Mutating a nanobody against a YbaB/EbfC family protein

The target was a YbaB/EbfC family nucleoid-associated protein from unclassified Elusimicrobiota.

Target sequence: MFDKMKDMLELKKKAEQLKKELDGLKFASEDSLVKTEVNASLEVLAVEIKGDLDSLDKNKVQESIKENINKAFRNAQLEAAKRAMGMGF

Starting nanobody, numbered sequentially rather than by an antibody scheme: QVQLQESGGGLVQAGGSLRLSCAASERNISNDAVGWYRQAPGKEREFVATIVANGDTWYADSVKGRFTISRDNAKNTVYLQMNSLKPEDTAVYYCAALNLLRRSYIPYWGQGTQVTVSS

Predicted complex (target, then binder):
Amino acid sequence: MFDKMKDMLELKKKAEQLKKELDGLKFASEDSLVKTEVNASLEVLAVEIKGDLDSLDKNKVQESIKENINKAFRNAQLEAAKRAMGMGF
Amino acid sequence: QVQLQESGGGLVQAGGSLRLSCAASERNISNDAVGWYRQAPGKEREFVATIVANGDTWYADSVKGRFTISRDNAKNTVYLQMNSLKPEDTAVYYCAALNLLRRSYIPYWGQGTQVTVSS
């Protein structure tokens, strides 16, 4: 019983260490309208809109934000999965 | 909370093939990273293969070219196709699922399925 509880506590510690590592891994995606940044724990860290908002097409900017966040997340998910599944859980 | 059940194990001669299934219930795993691990008697559990939500895959060097991981989201199931099996592949095979979107980094494990490769 104590051995099983100790194994579960060690697993939780590994998961917390993994989250800290993933928080520090950053991925960016950028085009002519926006630049986005996320981390490997799948949080959006920054969205930058380039240029003057008054001169930009609102719908085009919104679509560009979506596309660049999703592109950065795809890279973040791969790295997070490789780190998580490689930890020997 | 997800429940994972492995199946498809058994006894096979060297050079043969098996297809393992990891069926999930209680929760959809289409956005999970799902991996296969194996543990032979007296050895530590080792990584075999993983597939992530976008379909990308990663394999241990010892199984590259022989094993293929795949996903059927409609059946909520991940597969491990094992070809050109060797006695060294004998182990209990476990699947594990991790949903990185839930901010919990503790994987859920299946119960395991025995694969035995005879010479």

Every structure and binding effect described here was computed, and none was measured.

The first variant changed binder asparagine 54, in CDR2, to alanine. The starting nanobody, which was the initial reference, could not be placed reliably on the target, so the asparagine's contacts were unknown. For this mutation, predicted binding was higher, and the variant became the reference. Ala54 only grazed target Arg74, too little contact to explain the gain.

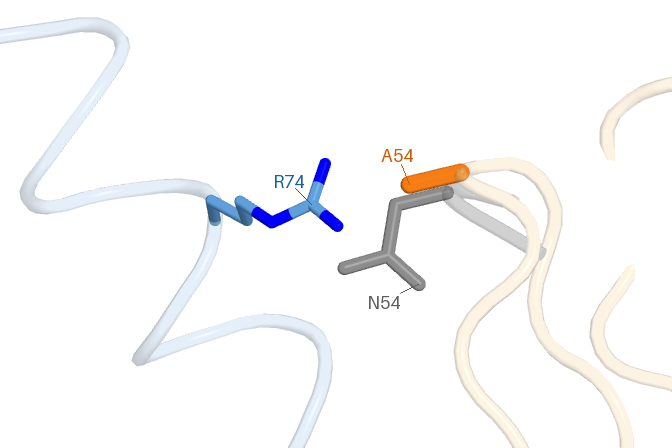
Binder asparagine 54 (gray) to alanine (orange), with target Arg74 (blue). These views use one predicted model apiece and draw its polar contacts as dashes; the text counts only contacts that most of the models share.

Binder valine 52 to isoleucine, in CDR2, was paired with tyrosine 105 to valine, in CDR3. Val52 had rested on target Ala81, and Tyr105 on target Ala15, Leu18, Lys19 and Leu22. Against the reference, the pair was at a disadvantage in predicted binding. No reliable pose emerged, and this variant could not separate the effects of its two mutations.

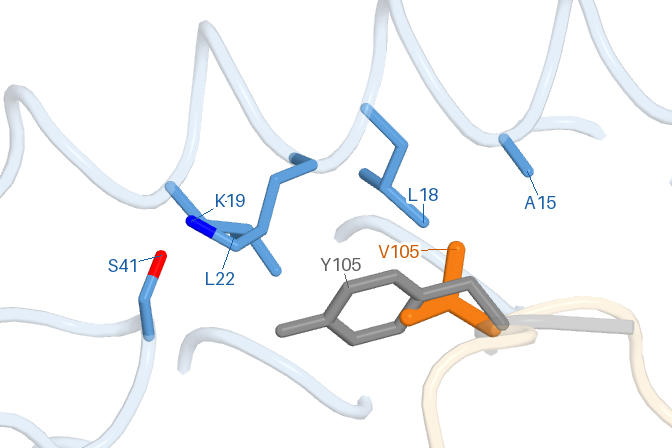
Binder tyrosine 105 to valine, with target Ala15, Leu18, Lys19 and Leu22.

Binder tyrosine 105 to valine was then made alone, removing the ring from the same target patch. It was flagged as a possible loss of predicted affinity. The nanobody again had no dependable placement, suggesting that in this background the shorter valine could not replace the ring's broad contact.

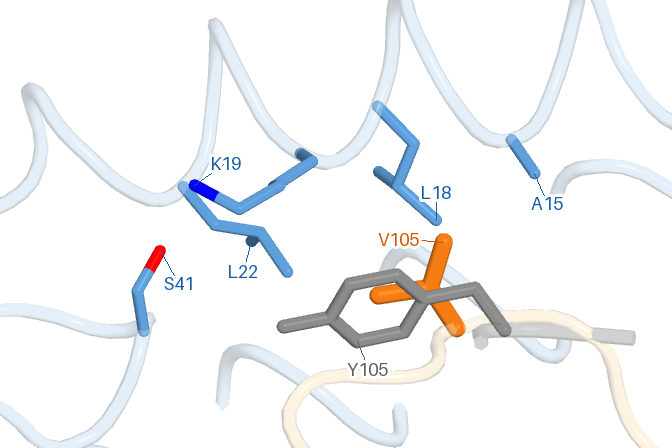
Binder tyrosine 105 to valine alone, with target Ala15, Leu18, Lys19 and Leu22.

Binder aspartate 56 to tryptophan replaced a CDR2 residue that formed a salt bridge with target Arg74 and lay against target Leu78. Under this mutation, modelled binding was worse. The pose became uncertain, plausibly because a bulky, neutral ring could not supply the charge pairing.

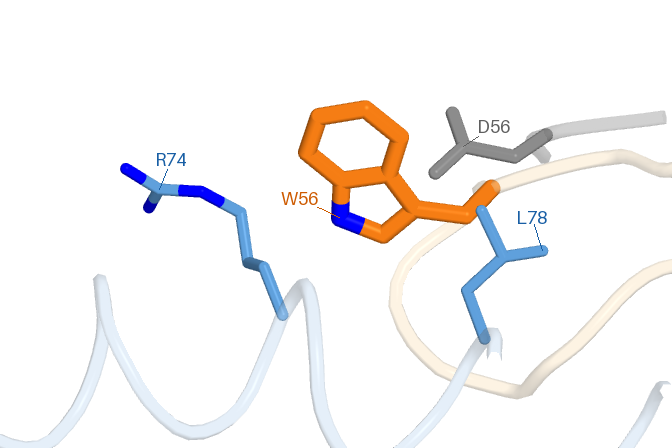
Binder aspartate 56 to tryptophan, with target Arg74 and Leu78.

Binder alanine 33, a CDR1 residue sitting against target Met85, was changed to tryptophan. For this variant, predicted binding was far lower. No trustworthy complex was obtained. A space that suited a methyl group probably had no room for an indole.

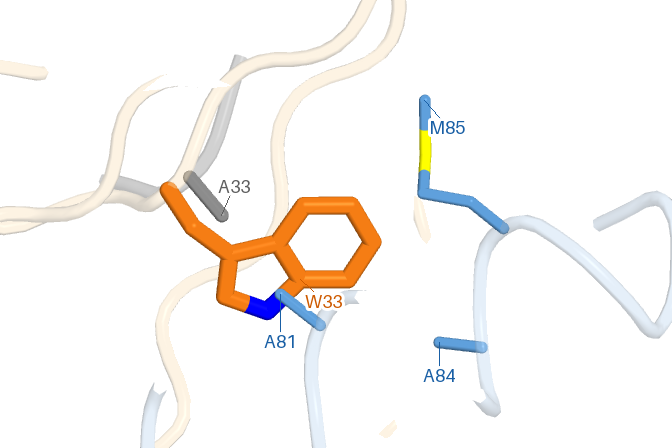
Binder alanine 33 to tryptophan, with target Ala81, Ala84 and Met85.

Binder serine 104 to glycine altered a CDR3 residue that just brushed target Ala15. In the computed binding comparison, the advantage went to the reference. The variant's placement was unresolved. With so little direct contact to lose, the added backbone flexibility of glycine was the likelier cause.

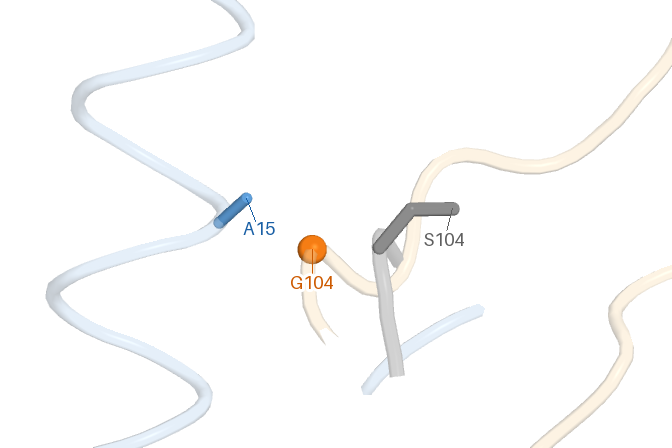
Binder serine 104 to glycine, with target Ala15.

Binder proline 107, which lay in CDR3 against target Phe89, was changed to leucine. The prediction flagged a possible affinity loss. The complex could not be modelled with confidence. Leucine is also hydrophobic, so the shape of the proline ring or its restraint on the loop may have been what mattered.

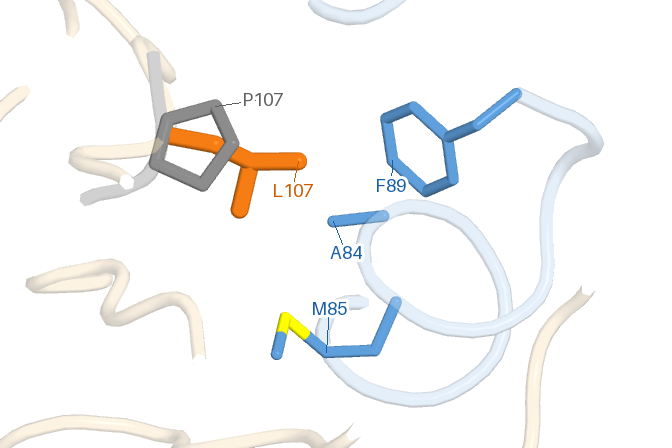
Binder proline 107 to leucine, with target Ala84, Met85 and Phe89.

The next variant combined three mutations in the binder's CDR3: leucine 100 to glutamine, arginine 103 to aspartate and tyrosine 105 to valine. Leu100 had covered target Ala80 and Ala81, Arg103 had formed a salt bridge with target Glu43 while near the like charge of Lys19, and Tyr105 had occupied the patch around target Leu18. Under these mutations, predicted binding was far worse. No credible pose remained. A polar group on a nonpolar surface, a reversed charge and a missing ring could each have contributed.

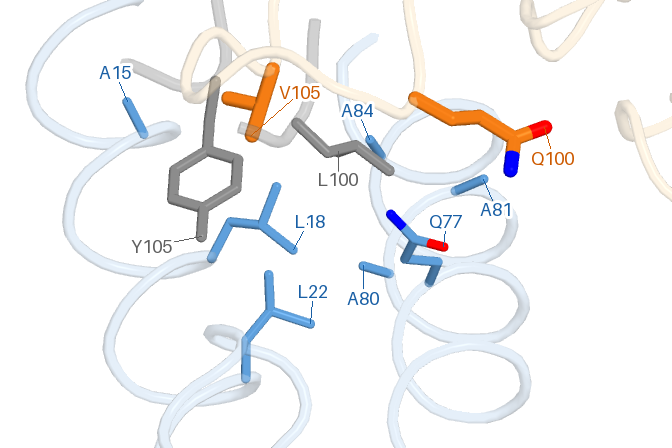
Binder tyrosine 105 to valine and leucine 100 to glutamine, with target Leu18, Leu22, Ala80 and Ala81.

Binder valine 34 to tyrosine enlarged a CDR1 residue in marginal contact with target Met85. For this mutation, computed binding was lower. The new contacts could not be determined. This position usually points into a nanobody's core, so the ring may have disturbed the loop's support.

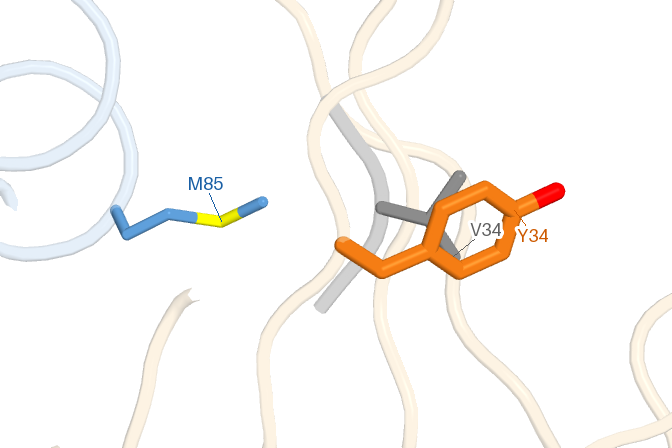
Binder valine 34 to tyrosine, with target Met85.

Binder valine 52 to isoleucine was next combined with tryptophan 58 to glutamate, both in CDR2. Val52 had touched target Ala81, and Trp58 had lain across target Ala81 and Lys82. Against the reference, the predicted binding advantage went to the variant, and both mutations were carried forward.

Ile52 now met target Arg74, Gln77 and Leu78, and Glu58 formed a salt bridge with target Lys82. The surrounding interface shifted too. Binder Phe47 gained contact with target Lys82, and binder Ala54 settled against target Arg74. The hydrogen bond from binder Tyr37 moved from the backbone of target Met85 to that of Lys82, while binder Ala33 and Leu98 lost their close contact with that methionine. Charge pairing and a better fit along the helix probably helped, though neither mutation was tested alone.

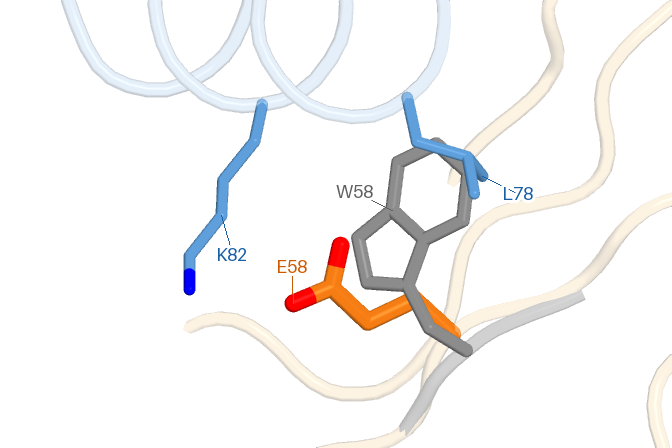
Binder tryptophan 58 to glutamate, with target Leu78 and Lys82 and the old binder laid onto the new pose.

Binder aspartate 56, still touching target Leu78 and salt-bridged to Arg74, was changed to proline. This was flagged as a possible drop in predicted affinity. Pro56 touched both residues but could not form the bridge, and binder Ala54 lost its packing against target Arg74. Together with the tryptophan result, this suggested that the negative charge mattered here.

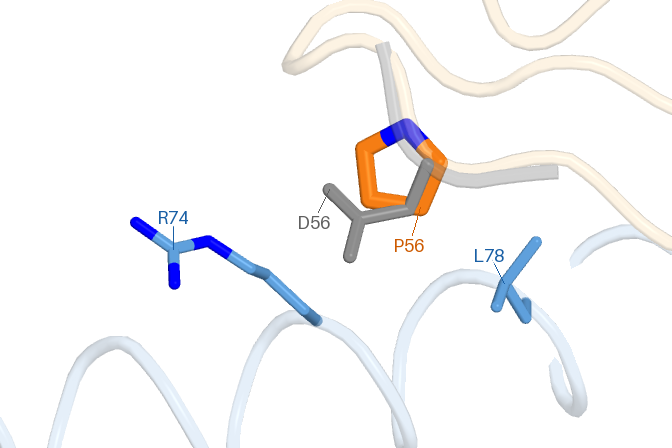
Binder aspartate 56 to proline, with target Arg74 and Leu78.

Binder serine 104, still in faint contact with target Ala15, was changed to proline. Under this mutation, predicted binding was better, and the variant became the reference. Pro104 touched Ala15 just as lightly, and binder Tyr105 lost contact with target Lys19, so contacts did not explain the gain. Proline may have stiffened CDR3 in a useful shape, which would also fit the loss with glycine.

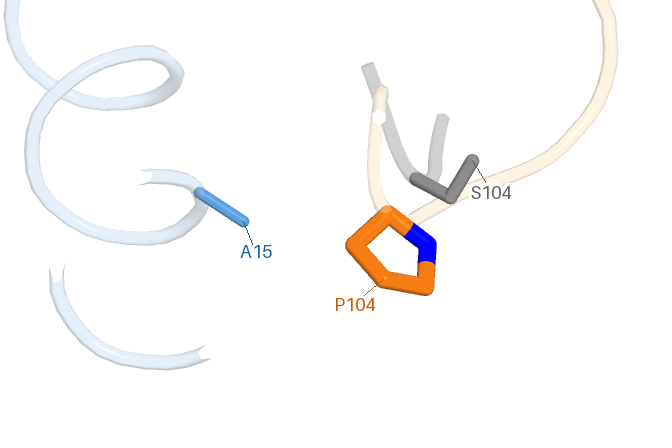
Binder serine 104 to proline, with target Ala15.

Binder leucine 98 to proline changed a residue near the start of CDR3 that skimmed target Ala81, Ala84 and Met85. For this variant, modelled binding was much lower. No reliable pose was found. Proline lacks an amide hydrogen and restricts the backbone, so it may have distorted the strand leading into the loop.

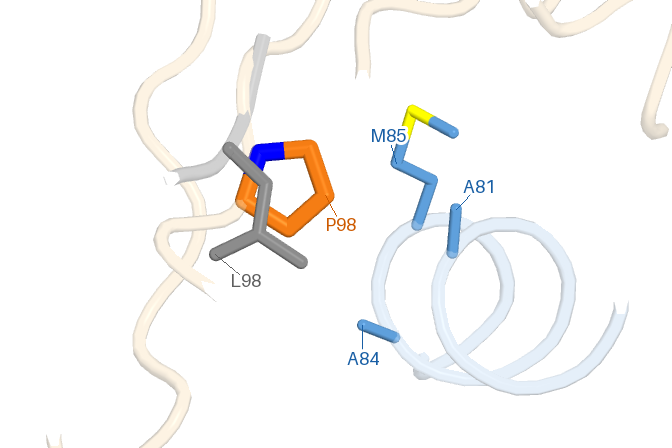
Binder leucine 98 to proline, with target Ala81, Ala84 and Met85.

Binder tyrosine 105 to proline came with isoleucine 106 to serine, its CDR3 neighbor. Tyr105 had contacted target Leu18 and Leu22, and Ile106 target Leu11. Between variant and reference, predicted binding favored the reference. Pro105 touched target Leu18 and Ala84, and binder Leu98 regained target Met85, but Ser106 made no lasting contact. Reduced cover of the target's leucines was a plausible cause, though the two mutations were not separated.

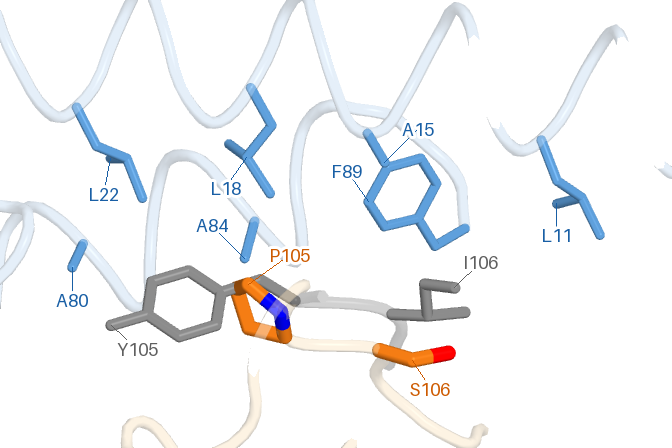
Binder tyrosine 105 to proline and isoleucine 106 to serine, with target Leu11, Leu18, Leu22 and Ala84.

Binder glutamate 58 to tyrosine was paired with arginine 103 to glutamine. Glu58 had formed the salt bridge with target Lys82, and Arg103 a hydrogen bond to the backbone of target Ser41. Each also sat near a like charge, target Glu79 and Lys19 respectively. The prediction flagged a possible large affinity loss. Tyr58 only grazed target Leu78 and Lys82, and Gln103 rested on target Lys19. Binder Phe47 and Leu100 lost their respective contacts with target Lys82 and Ala81. The salt bridge and hydrogen bond together apparently outweighed any repulsion relieved.

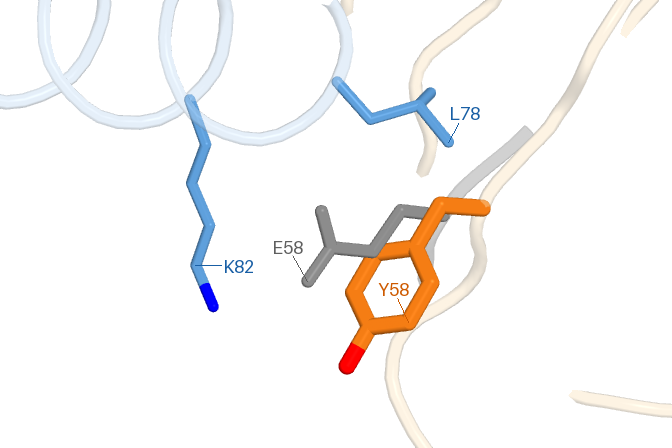
Binder glutamate 58 to tyrosine, with target Leu78 and Lys82.

Another variant combined binder asparagine 28 to serine, in CDR1, with leucine 98 to valine and tyrosine 105 to valine. Asn28 had no consistent target contact, Leu98 skimmed target Ala81, Ala84 and Met85, and Tyr105 lay on target Leu18 and Leu22. Under these mutations, computed binding was better, and all three entered the reference.

Ser28 likewise had no lasting contact, Val98 sat against target Ala81, and Val105 kept target Leu18. Binder Tyr37 lost its hydrogen bond to target Lys82, and binder Glu58 was no longer close to target Glu79. Val105 had been unfavorable alone, so its effect seemed to depend on background, perhaps on Pro104, Val98 or the shifted pose. No single mutation could be credited.

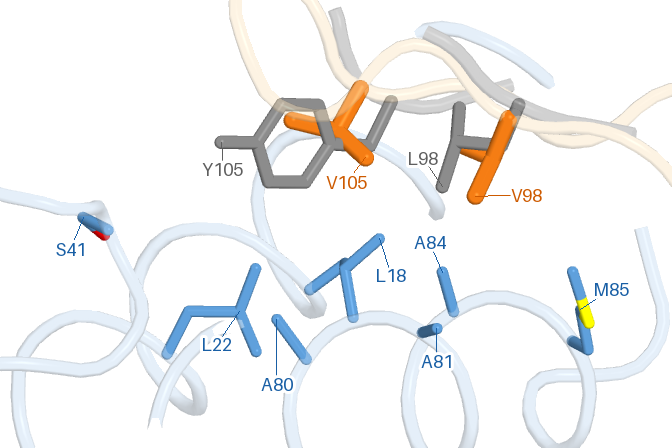
Binder tyrosine 105 to valine and leucine 98 to valine, with target Leu18, Leu22, Ala81 and Met85.

Binder proline 107, now against target Met85 and Phe89, was changed to methionine. For this mutation, predicted binding was far lower. Met107 kept both contacts and added target Ala84, binder Tyr37 regained its hydrogen bond to target Lys82, and binder Asp56 gained contact with target Leu78. These contacts did not explain the loss. As with leucine, removing proline's restraint on the loop was a possible reason.

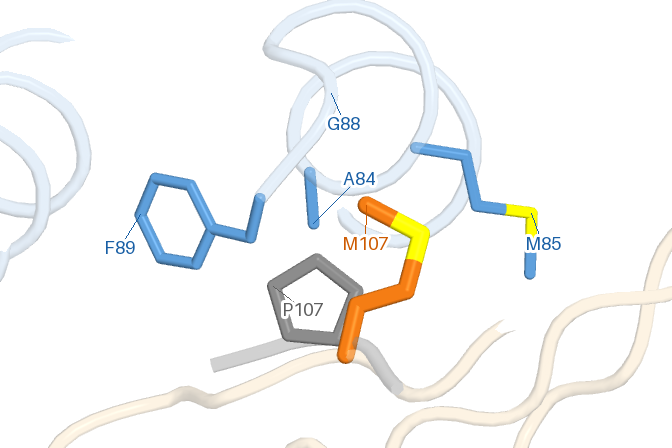
Binder proline 107 to methionine, with target Ala84, Met85, Gly88 and Phe89.

The best design overall carried Ser28, Ile52, Ala54, Glu58, Val98, Pro104 and Val105. Its predicted binding was far better than that of the start, and its interface was modelled with confidence.

Final sequence: QVQLQESGGGLVQAGGSLRLSCAASERSISNDAVGWYRQAPGKEREFVATIIAAGDTEYADSVKGRFTISRDNAKNTVYLQMNSLKPEDTAVYYCAAVNLLRRPVIPYWGQGTQVTVSS

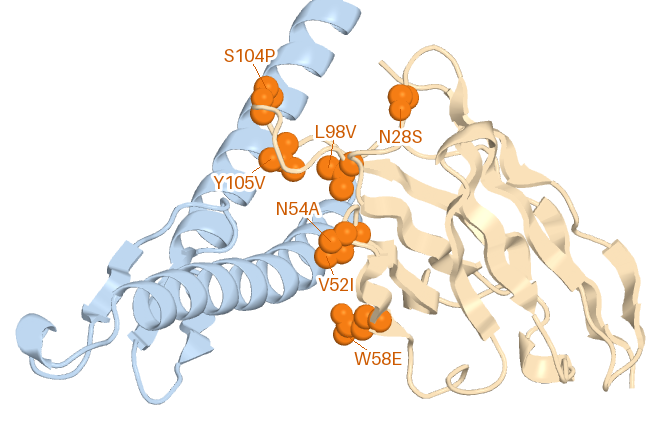
The final complex, with the target pale blue, the binder pale orange and side chains that differ from the start as orange spheres.

The predictions favored a binder that paired two acidic residues with the target's basic side chains: Asp56 with target Arg74, and Glu58 with target Lys82. Along the same helix they favored modest nonpolar side chains, with binder Ile52 and Ala54 near target Arg74, and binder Val98 and Leu100 over target Ala81. Binder Ala96 and framework residues Tyr37 and Trp109 surrounded target Met85, while binder Phe47 lay against target Lys82.

In the rest of CDR3, the favored design had Arg103 hydrogen-bonded to the backbone of target Ser41, hydrophobic Val105 and Ile106 on target Leu18 and Leu11, and prolines at 104 and 107, the latter against target Met85 and Phe89. The predictions argued against large rings at binder positions 33 and 34, loss of the acid at 56, proline at 98, and more flexible residues at 104 or 107. Polar replacements at 100 or 106 and replacement of Glu58 or Arg103 also looked unfavorable, but were seen only alongside other mutations.